Designing a minibinder for a VOC domain-containing protein

A leucine sits among the charged and polar side chains of a helix on our target, a VOC domain-containing protein. It offers a hydrophobic foothold in a site made up of that helix, the loop that follows it and the beginning of a strand.

The target sequence: MNLNQVTLPVKDMSKAVDFYRLLGFRLIVDTPHYARFECPIGDATFSLSLEENCQNGAVIYFEHEALDKWVESLLQKNIVFEQLPTDQSYLWREAILYDPSGNKIKLYWAGENRLNPPWRVN

The starting design, a helical minibinder of 69 residues: GNFKSEAERRRLQREARRFMRRAKKRGKLTGKILRAMRKSLYRQFKKGNPGLSRAELYRAFDRVLREVQ

Structure prediction before any mutation:
């Protein structure tokens, strides 16, 4: 099995599409009630589903090796972060923001510690 | 209002310093980025420091900015 897509609930499709394009994702499906994006790297996708009553339960992670450079470009575009890039005790570097519909997003880099942290159980 | 502790002020300054130094090395420590950084850091630290004013946050930030420049 392979996890290669997640769907995010959104309250306003056009605002949400603009937001994820501003982050650097490529829109590949564009309808009034559903959109799909591809990542600049790899073959994973994510999609947006228009919903009147959004339930924002999941946290979505996007990795980028040049995390601080990416965040700088977003700050220049007037994005306000909940947390600027910060080193964590679990050996990841993370920034936190919310999309226009309240979905929590982490922009991060973990290198080898994504799959092979010192405390890996296998 | 103020930070709830000196440890919280030092944490803000450590995080700001690291980000500013990296941005400066790339030639990206600009007025626009600095304004967005101040807004983000205030939002970030206000949650854990309910009495923190914007002015107090900016004073701590600007001290680090003077050090980095």
């Amino acid at each position: 099995m392979n996890l290669n897509q997640v769907t995010l609930p959104v309250k306003d499709m056009s605002k949400a599409v603009d937001f994820y394009r501003l982050l650097g994702f490529r829109l590949i499906v564009d309808t009034p009630h559903y959109a799909r994006f591809e990542c600049p790297i790899g073959d994973a996708t994510f999609s947006l589903s228009l919903e009147e009553n959004c339930q924002n339960g999941a946290v979505i992670y996007f990795e980028h090796e040049a995390l601080d450079k990416w965040v700088e470009s977003l700050l220049q575009k007037n994005i306000v972060f909940e947390q600027l890039p910060t080193d964590q005790s679990y050996l990841w570097r993370e920034a936190i923001l919310y999309d226009p519909s309240g979905n929590k997003i982490k922009l991060y880099w973990a290198g080898e510690n994504r799959l092979n942290p010192p405390w890996r159980v296998n | 209002g103020n930070f709830k502790s000196e440890a919280e002020r030092r944490r803000l300054q450590r995080e700001a310093r690291r980000f500013m130094r990296r941005a400066k090395k790339r030639g990206k420590l600009t007025g626009k980025i600095l304004r967005a950084m101040r807004k983000s850091l205030y939002r970030q630290f206000k949650k854990g420091n309910p009495g923190l004013s914007r002015a107090e946050l900016y004073r701590a930030f600007d001290r680090v900015l003077r050090e980095v420049q």

That leucine is the target's L75, and the loop runs from N78 to P85. The binder's first helix lies mainly against the target helix, while its second reaches from L75 along the loop. All structures and binding outcomes here come from computational prediction, and none is measured. Each mutant is built from the best design so far, called the template, and ranked against it. Substitutions are always in the binder.

Mutant 1. What do R26A, K39Y and Q44R do together? In the first helix, R26 lies against the target's K69 and forms a salt bridge with E72. In the second, K39 rests on the target's V80, while Q44 contacts Q83 and hydrogen-bonds to the backbone of L84. Result: predicted binding is far weaker, and the starting design remains the template. The mutant cannot be placed reliably on the target. Losing the salt bridge or the backbone bond could be responsible, but the three effects cannot be separated.

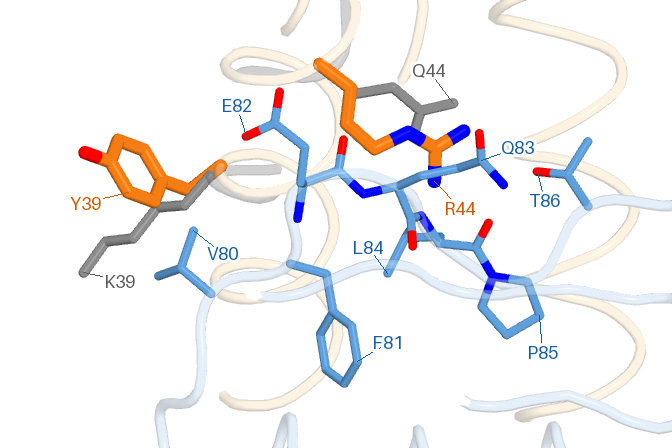
Q44R and K39Y laid onto the template's pose near target residues V80 to T86, with old side chains in gray, new ones in orange and the target in blue. Here and below, any dashes link polar atoms that lie close in one sampled model; the text counts only contacts that most of the models share.

Mutant 2. How does the second helix respond to K32V and M37L? K32 touches the target's Q76 and hydrogen-bonds to its backbone, and M37 leans on the target's L84. Result: the modelled interface improves, and both substitutions enter the template. V32 sits against the target's Q76 and N78, while L37 only grazes L75 and L84. The binder's K28 gains contact with Q76, although its first helix loses contacts, including a salt bridge from R18 to the target's D87. These exchanges do not clearly explain the gain, and neither substitution can take the credit alone.

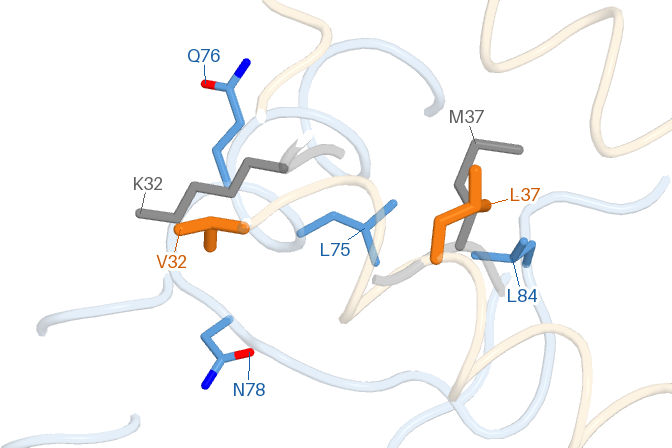
K32V and M37L beside the target's L75, Q76, N78 and L84.

Mutant 3. What happens with R22N, I33W and Q44N? R22, in the first helix, pairs with the target's D68. I33, in the second, covers the target's E72, L75 and Q76, and Q44 holds the L84 backbone. Result: this is expected to be a weaker binder, so it is set aside. N22 has no salt bridge, W33 reaches L75 and Q76 but not E72, and the shorter N44 bonds to the backbone of the target's E82 instead. The binder's F19 also shifts its contacts from E72 and L75 toward the loop, perhaps to accommodate the bulky tryptophan.

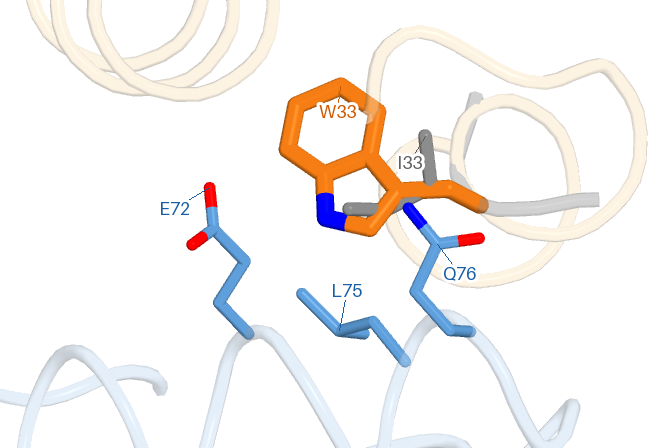
I33W with the target's E72, L75 and Q76.

Mutant 4. What does I33F do alone? The isoleucine lies across E72, L75 and Q76 on one face of the target helix. Result: predicted binding is stronger, and F33 is carried forward. The ring touches the same residues, and probably fits better over the leucine and the nonpolar stems of its neighbours. Nearby, the binder's T30 gains a hydrogen bond to Q76, its F19 trades E72 for L84, and its R22 switches salt-bridge partner from D68 to E72.

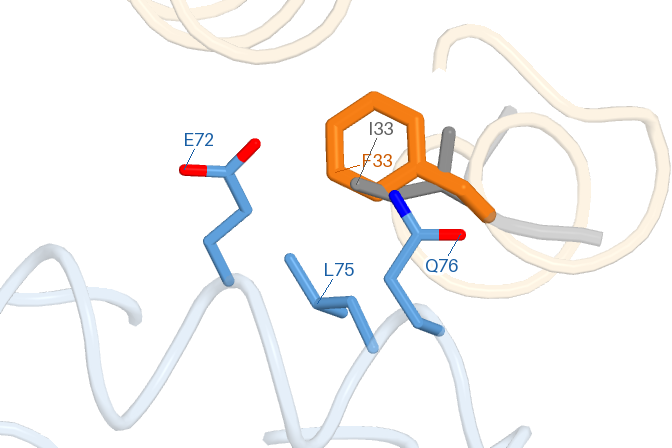
I33F beside target residues E72, L75 and Q76.

Mutant 5. How does Q44R fare on its own? The glutamine lies along the target's Q83 and hydrogen-bonds to the L84 backbone. Result: the modelled interface deteriorates, and the template keeps Q44. Arginine merely brushes the target's E82, Q83 and T86, and the backbone bond is gone. Glutamine seems to have the length and geometry for that bond, and the nearby acidic E82 supplies no compensating salt bridge.

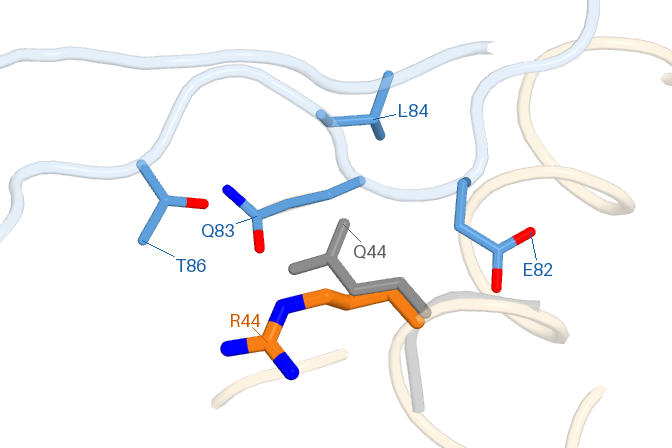
Q44R with the target's E82, Q83, L84 and T86.

Mutant 6. What follows from A23G, L37Y and K47L? The backbone of A23, in the first helix, hydrogen-bonds to the target's E72. In the second helix, L37 skims the target's L75 and L84, and K47 forms a salt bridge with E82. Result: the combination is expected to hurt badly and is dropped. No dependable bound structure emerges. Glycine can loosen a helix, tyrosine needs more room and leucine cannot pair with an acid, so each is a plausible cause.

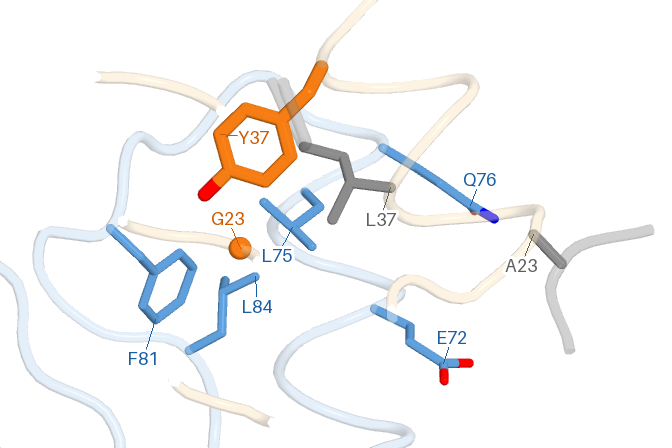
L37Y and A23G near the target's E72, L75, Q76, F81 and L84.

Mutant 7. What is the effect of S40Y? This serine in the second helix nestles against the target's F81 and L84 and hydrogen-bonds to the F81 backbone. Result: predicted binding is much weaker, so S40 stays. Tyrosine spreads along the target from F81 to L84 and bonds to the L84 backbone instead. The binder's R43 gains polar contacts, but its A36 and K39 lose touch with the target's N78 and V80. The large ring probably props the helix away from that end of the loop.

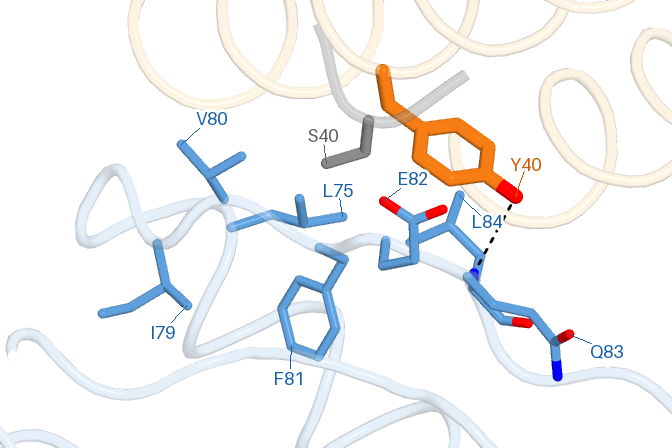
S40Y beside the target's L75 and loop residues I79 to L84.

Mutant 8. How do A23I and S40T perform as a pair? Both replace small residues: A23 bonds through its backbone to the target's E72, and S40 bonds to the backbone of the target's F81. Result: the modelled interface deteriorates sharply, and neither is kept. T40 preserves the serine's contacts, while I23 presses on the target's D68 and E72. The binder loses R26's salt bridge to E72 and the hydrogen bonds from K28 and T30 to Q76. This pattern suggests crowding at position 23, though the pair does not isolate it.

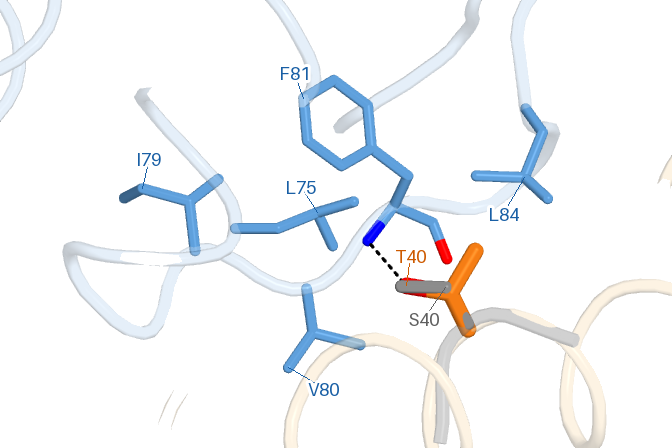
S40T with the target's L75, I79, V80, F81 and L84.

Mutant 9. What about V32N with S40L? V32 rests on the target's N78, and S40 sits against F81 and L84. Result: this is expected to be a far weaker binder, leaving the template unchanged. N32 scarcely reaches N78. L40 contacts the target from F81 to L84, but its side chain cannot hydrogen-bond, and the binder's R22 and A23 lose their bonds to E72. As with tyrosine, bulk at position 40 may disturb how the binder sits, although V32N could contribute.

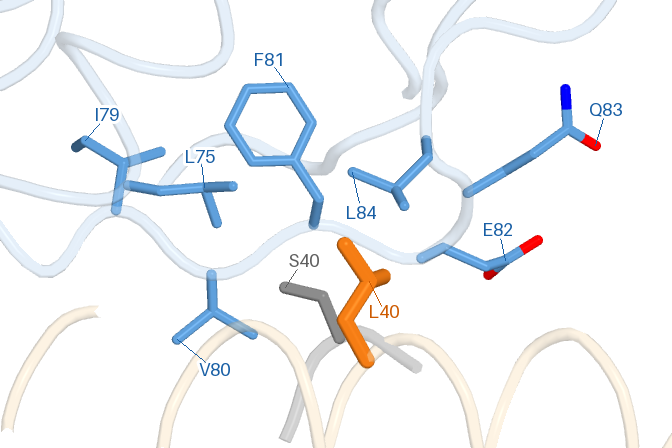
S40L alongside the target's L75 and I79 to L84.

Mutant 10. What does exchanging rings through F33H do? Phenylalanine covers the target's E72, L75 and Q76. Result: the substitution is expected to hurt greatly, and F33 is retained. Histidine touches those same residues, but the binder's R22, A23 and K28 lose polar bonds to E72 and Q76, while its first helix picks up contacts elsewhere. A smaller, more polar ring is probably a poorer partner for L75, a reminder that the same neighbours need not mean the same quality of fit.

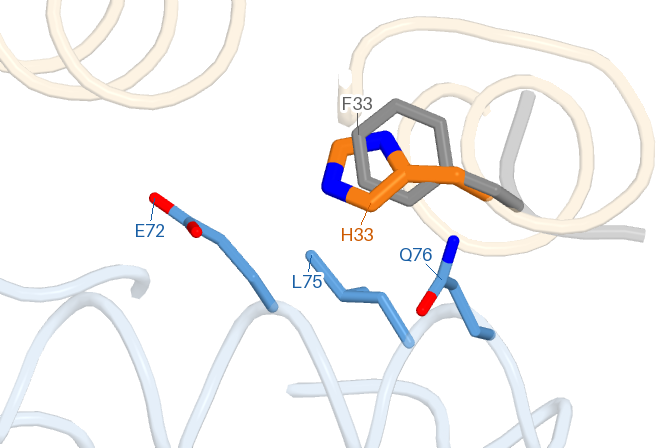
F33H next to the target's E72, L75 and Q76.

Mutant 11. How does the binder respond to R22D, R26N and K39A? Both arginines form salt bridges with the target's E72 and touch K69, while K39 lies on V80. Result: predicted binding is about the same, and the template stands. D22 puts a negative charge near E72, and N26 makes only glancing contact with K69 and E72. A39 still reaches V80, and the binder's E15 gains contact with L84. The salt bridges apparently contribute little overall, perhaps because water competes for exposed charges.

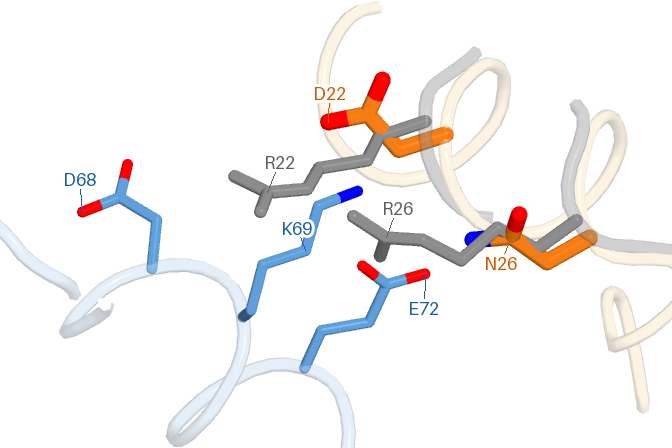
R22D and R26N facing the target's D68, K69 and E72.

Mutant 12. What comes of T30I, F33Y and L41I? T30, in the loop between the first two helices, hydrogen-bonds to the target's Q76. F33 covers the patch around L75, and L41, in the second helix, touches the target's L84. Result: the modelled interface deteriorates severely, and the mutant is discarded. Its position on the target is too uncertain to assign contacts. Isoleucine removes the hydroxyl at position 30 and tyrosine adds one near a hydrophobic patch, but neither is established as the cause.

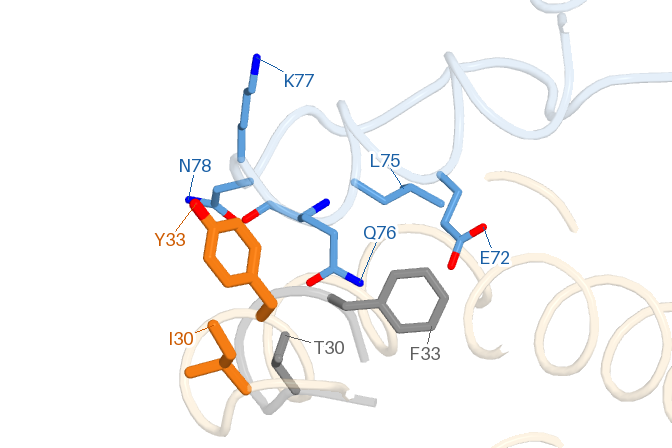
F33Y and T30I laid onto the template's pose near the target's E72, L75, Q76, K77 and N78.

Mutant 13. Where do F33E and R43K lead? F33 lies over the target's E72, L75 and Q76, and R43, farther along the second helix, rests on V80. Result: far weaker binding is predicted, and neither substitution is adopted. The prediction settles on no reliable arrangement. F33E is the likelier cause, since it removes hydrophobic cover from L75 and would put an acid beside E72, whereas R43K preserves charge.

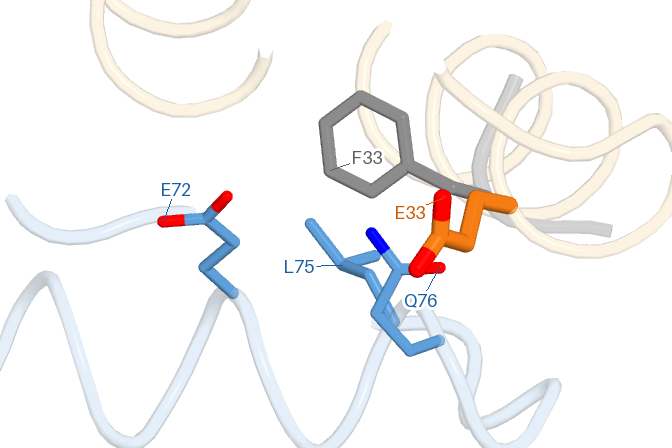
F33E laid onto the template's pose beside the target's E72, L75 and Q76.

Mutant 14. What do L12M, F19W and R43N bring? In the first helix, L12 has no consistent target contact, while F19 touches the target's V71, L75, L84 and P85. R43 lies against V80. Result: this is expected to be a stronger binder, and all three substitutions join the template. W19 keeps the phenylalanine's partners and adds D68 and E72, spanning the target's helix and loop. N43 hydrogen-bonds to the target's F81 backbone and touches E82, and the binder's Q44 gains a backbone-to-backbone bond with E82. M12 makes no lasting contact, so the broader ring and the new hydrogen bonds are the more plausible explanations.

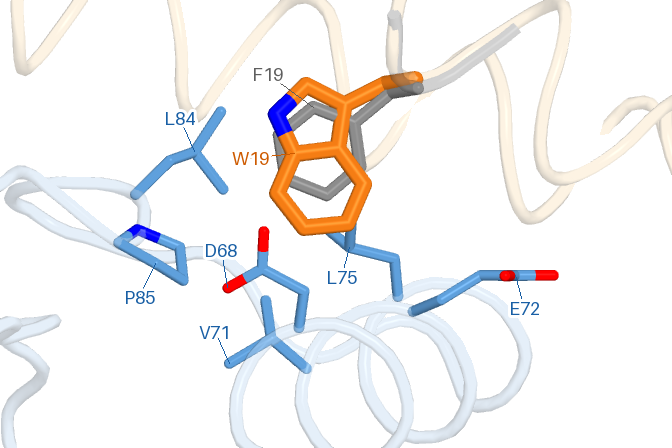
F19W among the target's D68, V71, E72, L75, L84 and P85.

Mutant 15. How do W19K, V32H and S40V play out? W19 bridges the target's helix and loop, V32 touches its N78, and S40 bonds to its F81 backbone. Result: the set is expected to hurt severely and goes no further. There is no trustworthy complex to inspect. Lysine would replace a broad ring with a charge among hydrophobic residues, and valine lacks serine's hydroxyl, so more than one substitution may be at fault.

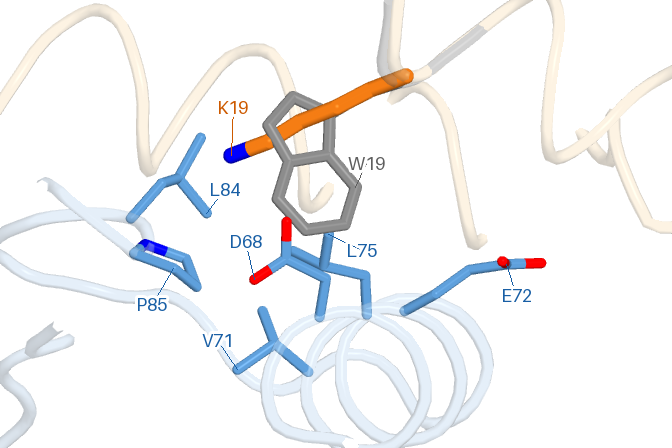
W19K laid onto the template's pose with the target's D68, V71, E72, L75, L84 and P85.

Mutant 16. What happens when N43R is combined with R54P and V68L? N43 bonds to the target's F81 backbone and touches E82, while R54 and V68, in the binder's third helix, have no regular target partners. Result: predicted binding is essentially unchanged, and the template is kept. R43 lies against V80 and E82 without the backbone bond. That bond therefore seems dispensable, which points indirectly to W19 as the main contributor in mutant 14.

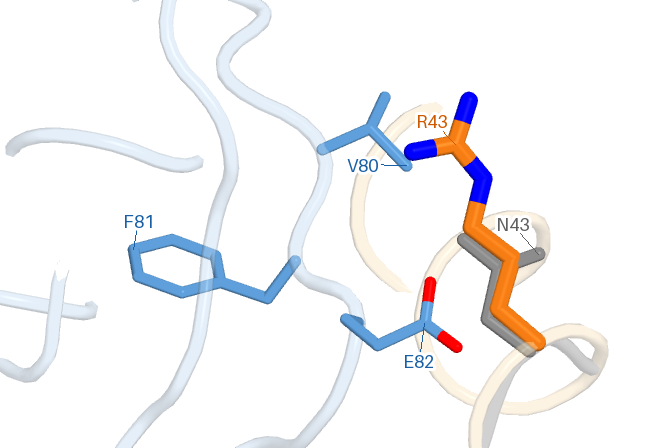
N43R beside the target's V80, F81 and E82.

Mutant 17. What is the effect of R26T with F33N? R26 forms a salt bridge with the target's E72, and F33 covers E72, L75 and Q76. Result: predicted binding is weaker, and the pair is left behind. T26 has no lasting contact with the target. N33 hydrogen-bonds to E72 and still touches L75 and Q76, and the binder's R18 gains a salt bridge to D68. These polar gains probably fail to replace the ring's hydrophobic surface, though R26T may share the blame.

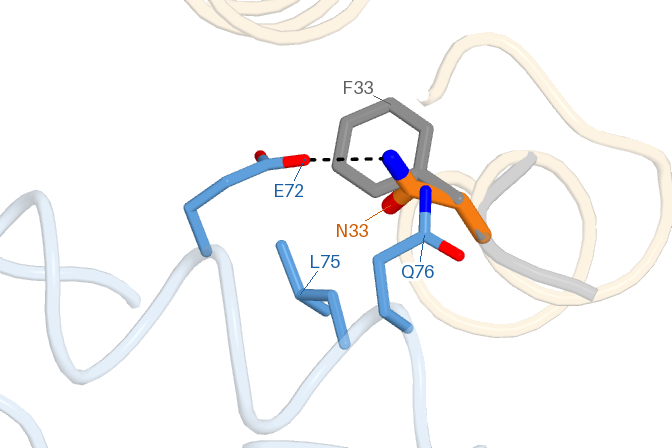
F33N with the target's E72, L75 and Q76.

Mutant 18. How do V32K and S40T fare together? V32 contacts the target's N78, while S40 touches F81 and L84 and bonds to the F81 backbone. Result: the modelled interface holds about level, and the template stays. K32 stretches along the target's Q76, K77 and N78, and T40 again preserves the serine's contacts. Threonine thus appears tolerable here, adding to the suspicion on A23I in mutant 8, although the templates differ. Valine does not seem essential at position 32.

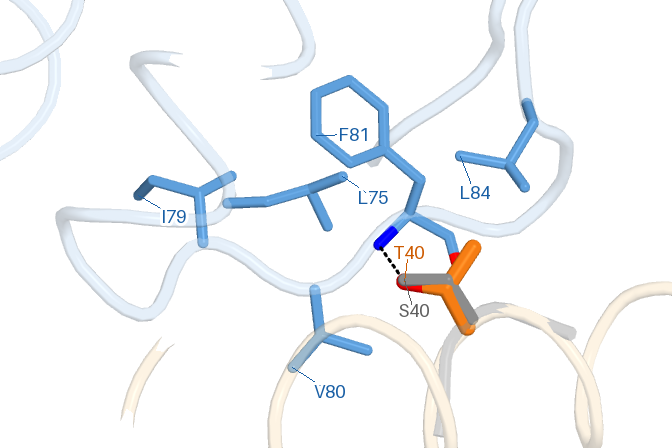
S40T near target residues L75, I79, V80, F81 and L84.

Mutant 19. What do A23R, R26I and Q44K do? A23 lightly touches the target's E72 and Q76, and R26 pairs with E72. Q44 contacts the target's Q83 and bonds to the backbones of E82 and L84. Result: this is expected to be a much weaker binder, and it is not carried forward. No bound arrangement is predicted with confidence. Bulk at position 23 and loss of the glutamine would be consistent with mutants 8 and 5, but their shares are unknown.

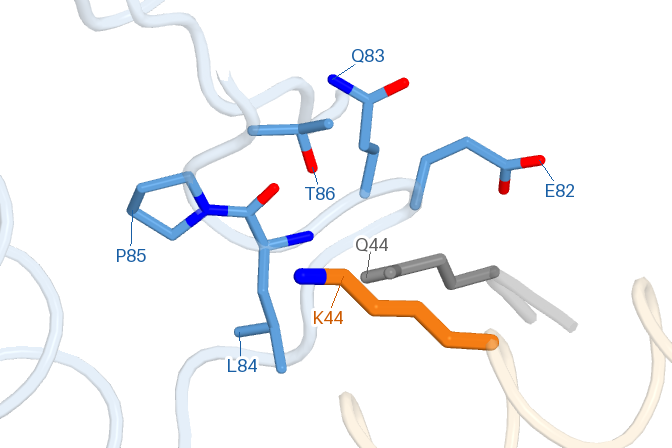
Q44K laid onto the template's pose beside target residues E82 to T86.

The best design in this ranked series is mutant 14, whose predicted binding is far stronger than that of the start and whose interface is modelled with confidence. It carries L12M, F19W, K32V, I33F, M37L and R43N.

Its sequence: GNFKSEAERRRMQREARRWMRRAKKRGKLTGVFLRALRKSLYNQFKKGNPGLSRAELYRAFDRVLREVQ

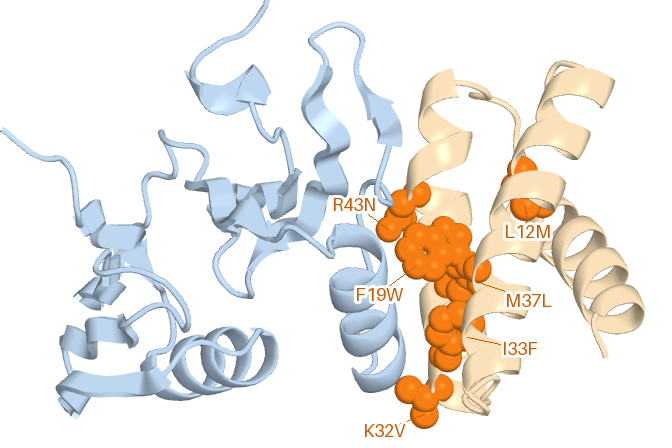
The whole final complex, with the target in pale blue, the binder in pale orange and side chains that differ from the start as orange spheres.

Against this target, the predictions favor a binder with aromatic side chains around L75. Phenylalanine is the preferred residue at binder position 33, outranking isoleucine and histidine in single substitutions. Mutants with tryptophan, tyrosine, glutamate or asparagine there also rank lower, although each carries other changes. At position 19, tryptophan appears well suited to spanning the target's V71, L75, L84 and P85, with the caveat that it is never tested alone.

Along the target's loop, the predictions favor side chains sized to hydrogen-bond with the backbone. Binder position 40 suits a small hydroxyl residue, serine or probably threonine, facing the target's F81, and position 44 suits glutamine reaching L84. Binder positions 22, 26, 32, 39 and 43 appear more forgiving, even where they form salt bridges. The choices to avoid, on this computed evidence, are bulk at position 40 and probably 23, polar or charged replacements for the rings at 33 and probably 19, and long basic side chains at 44.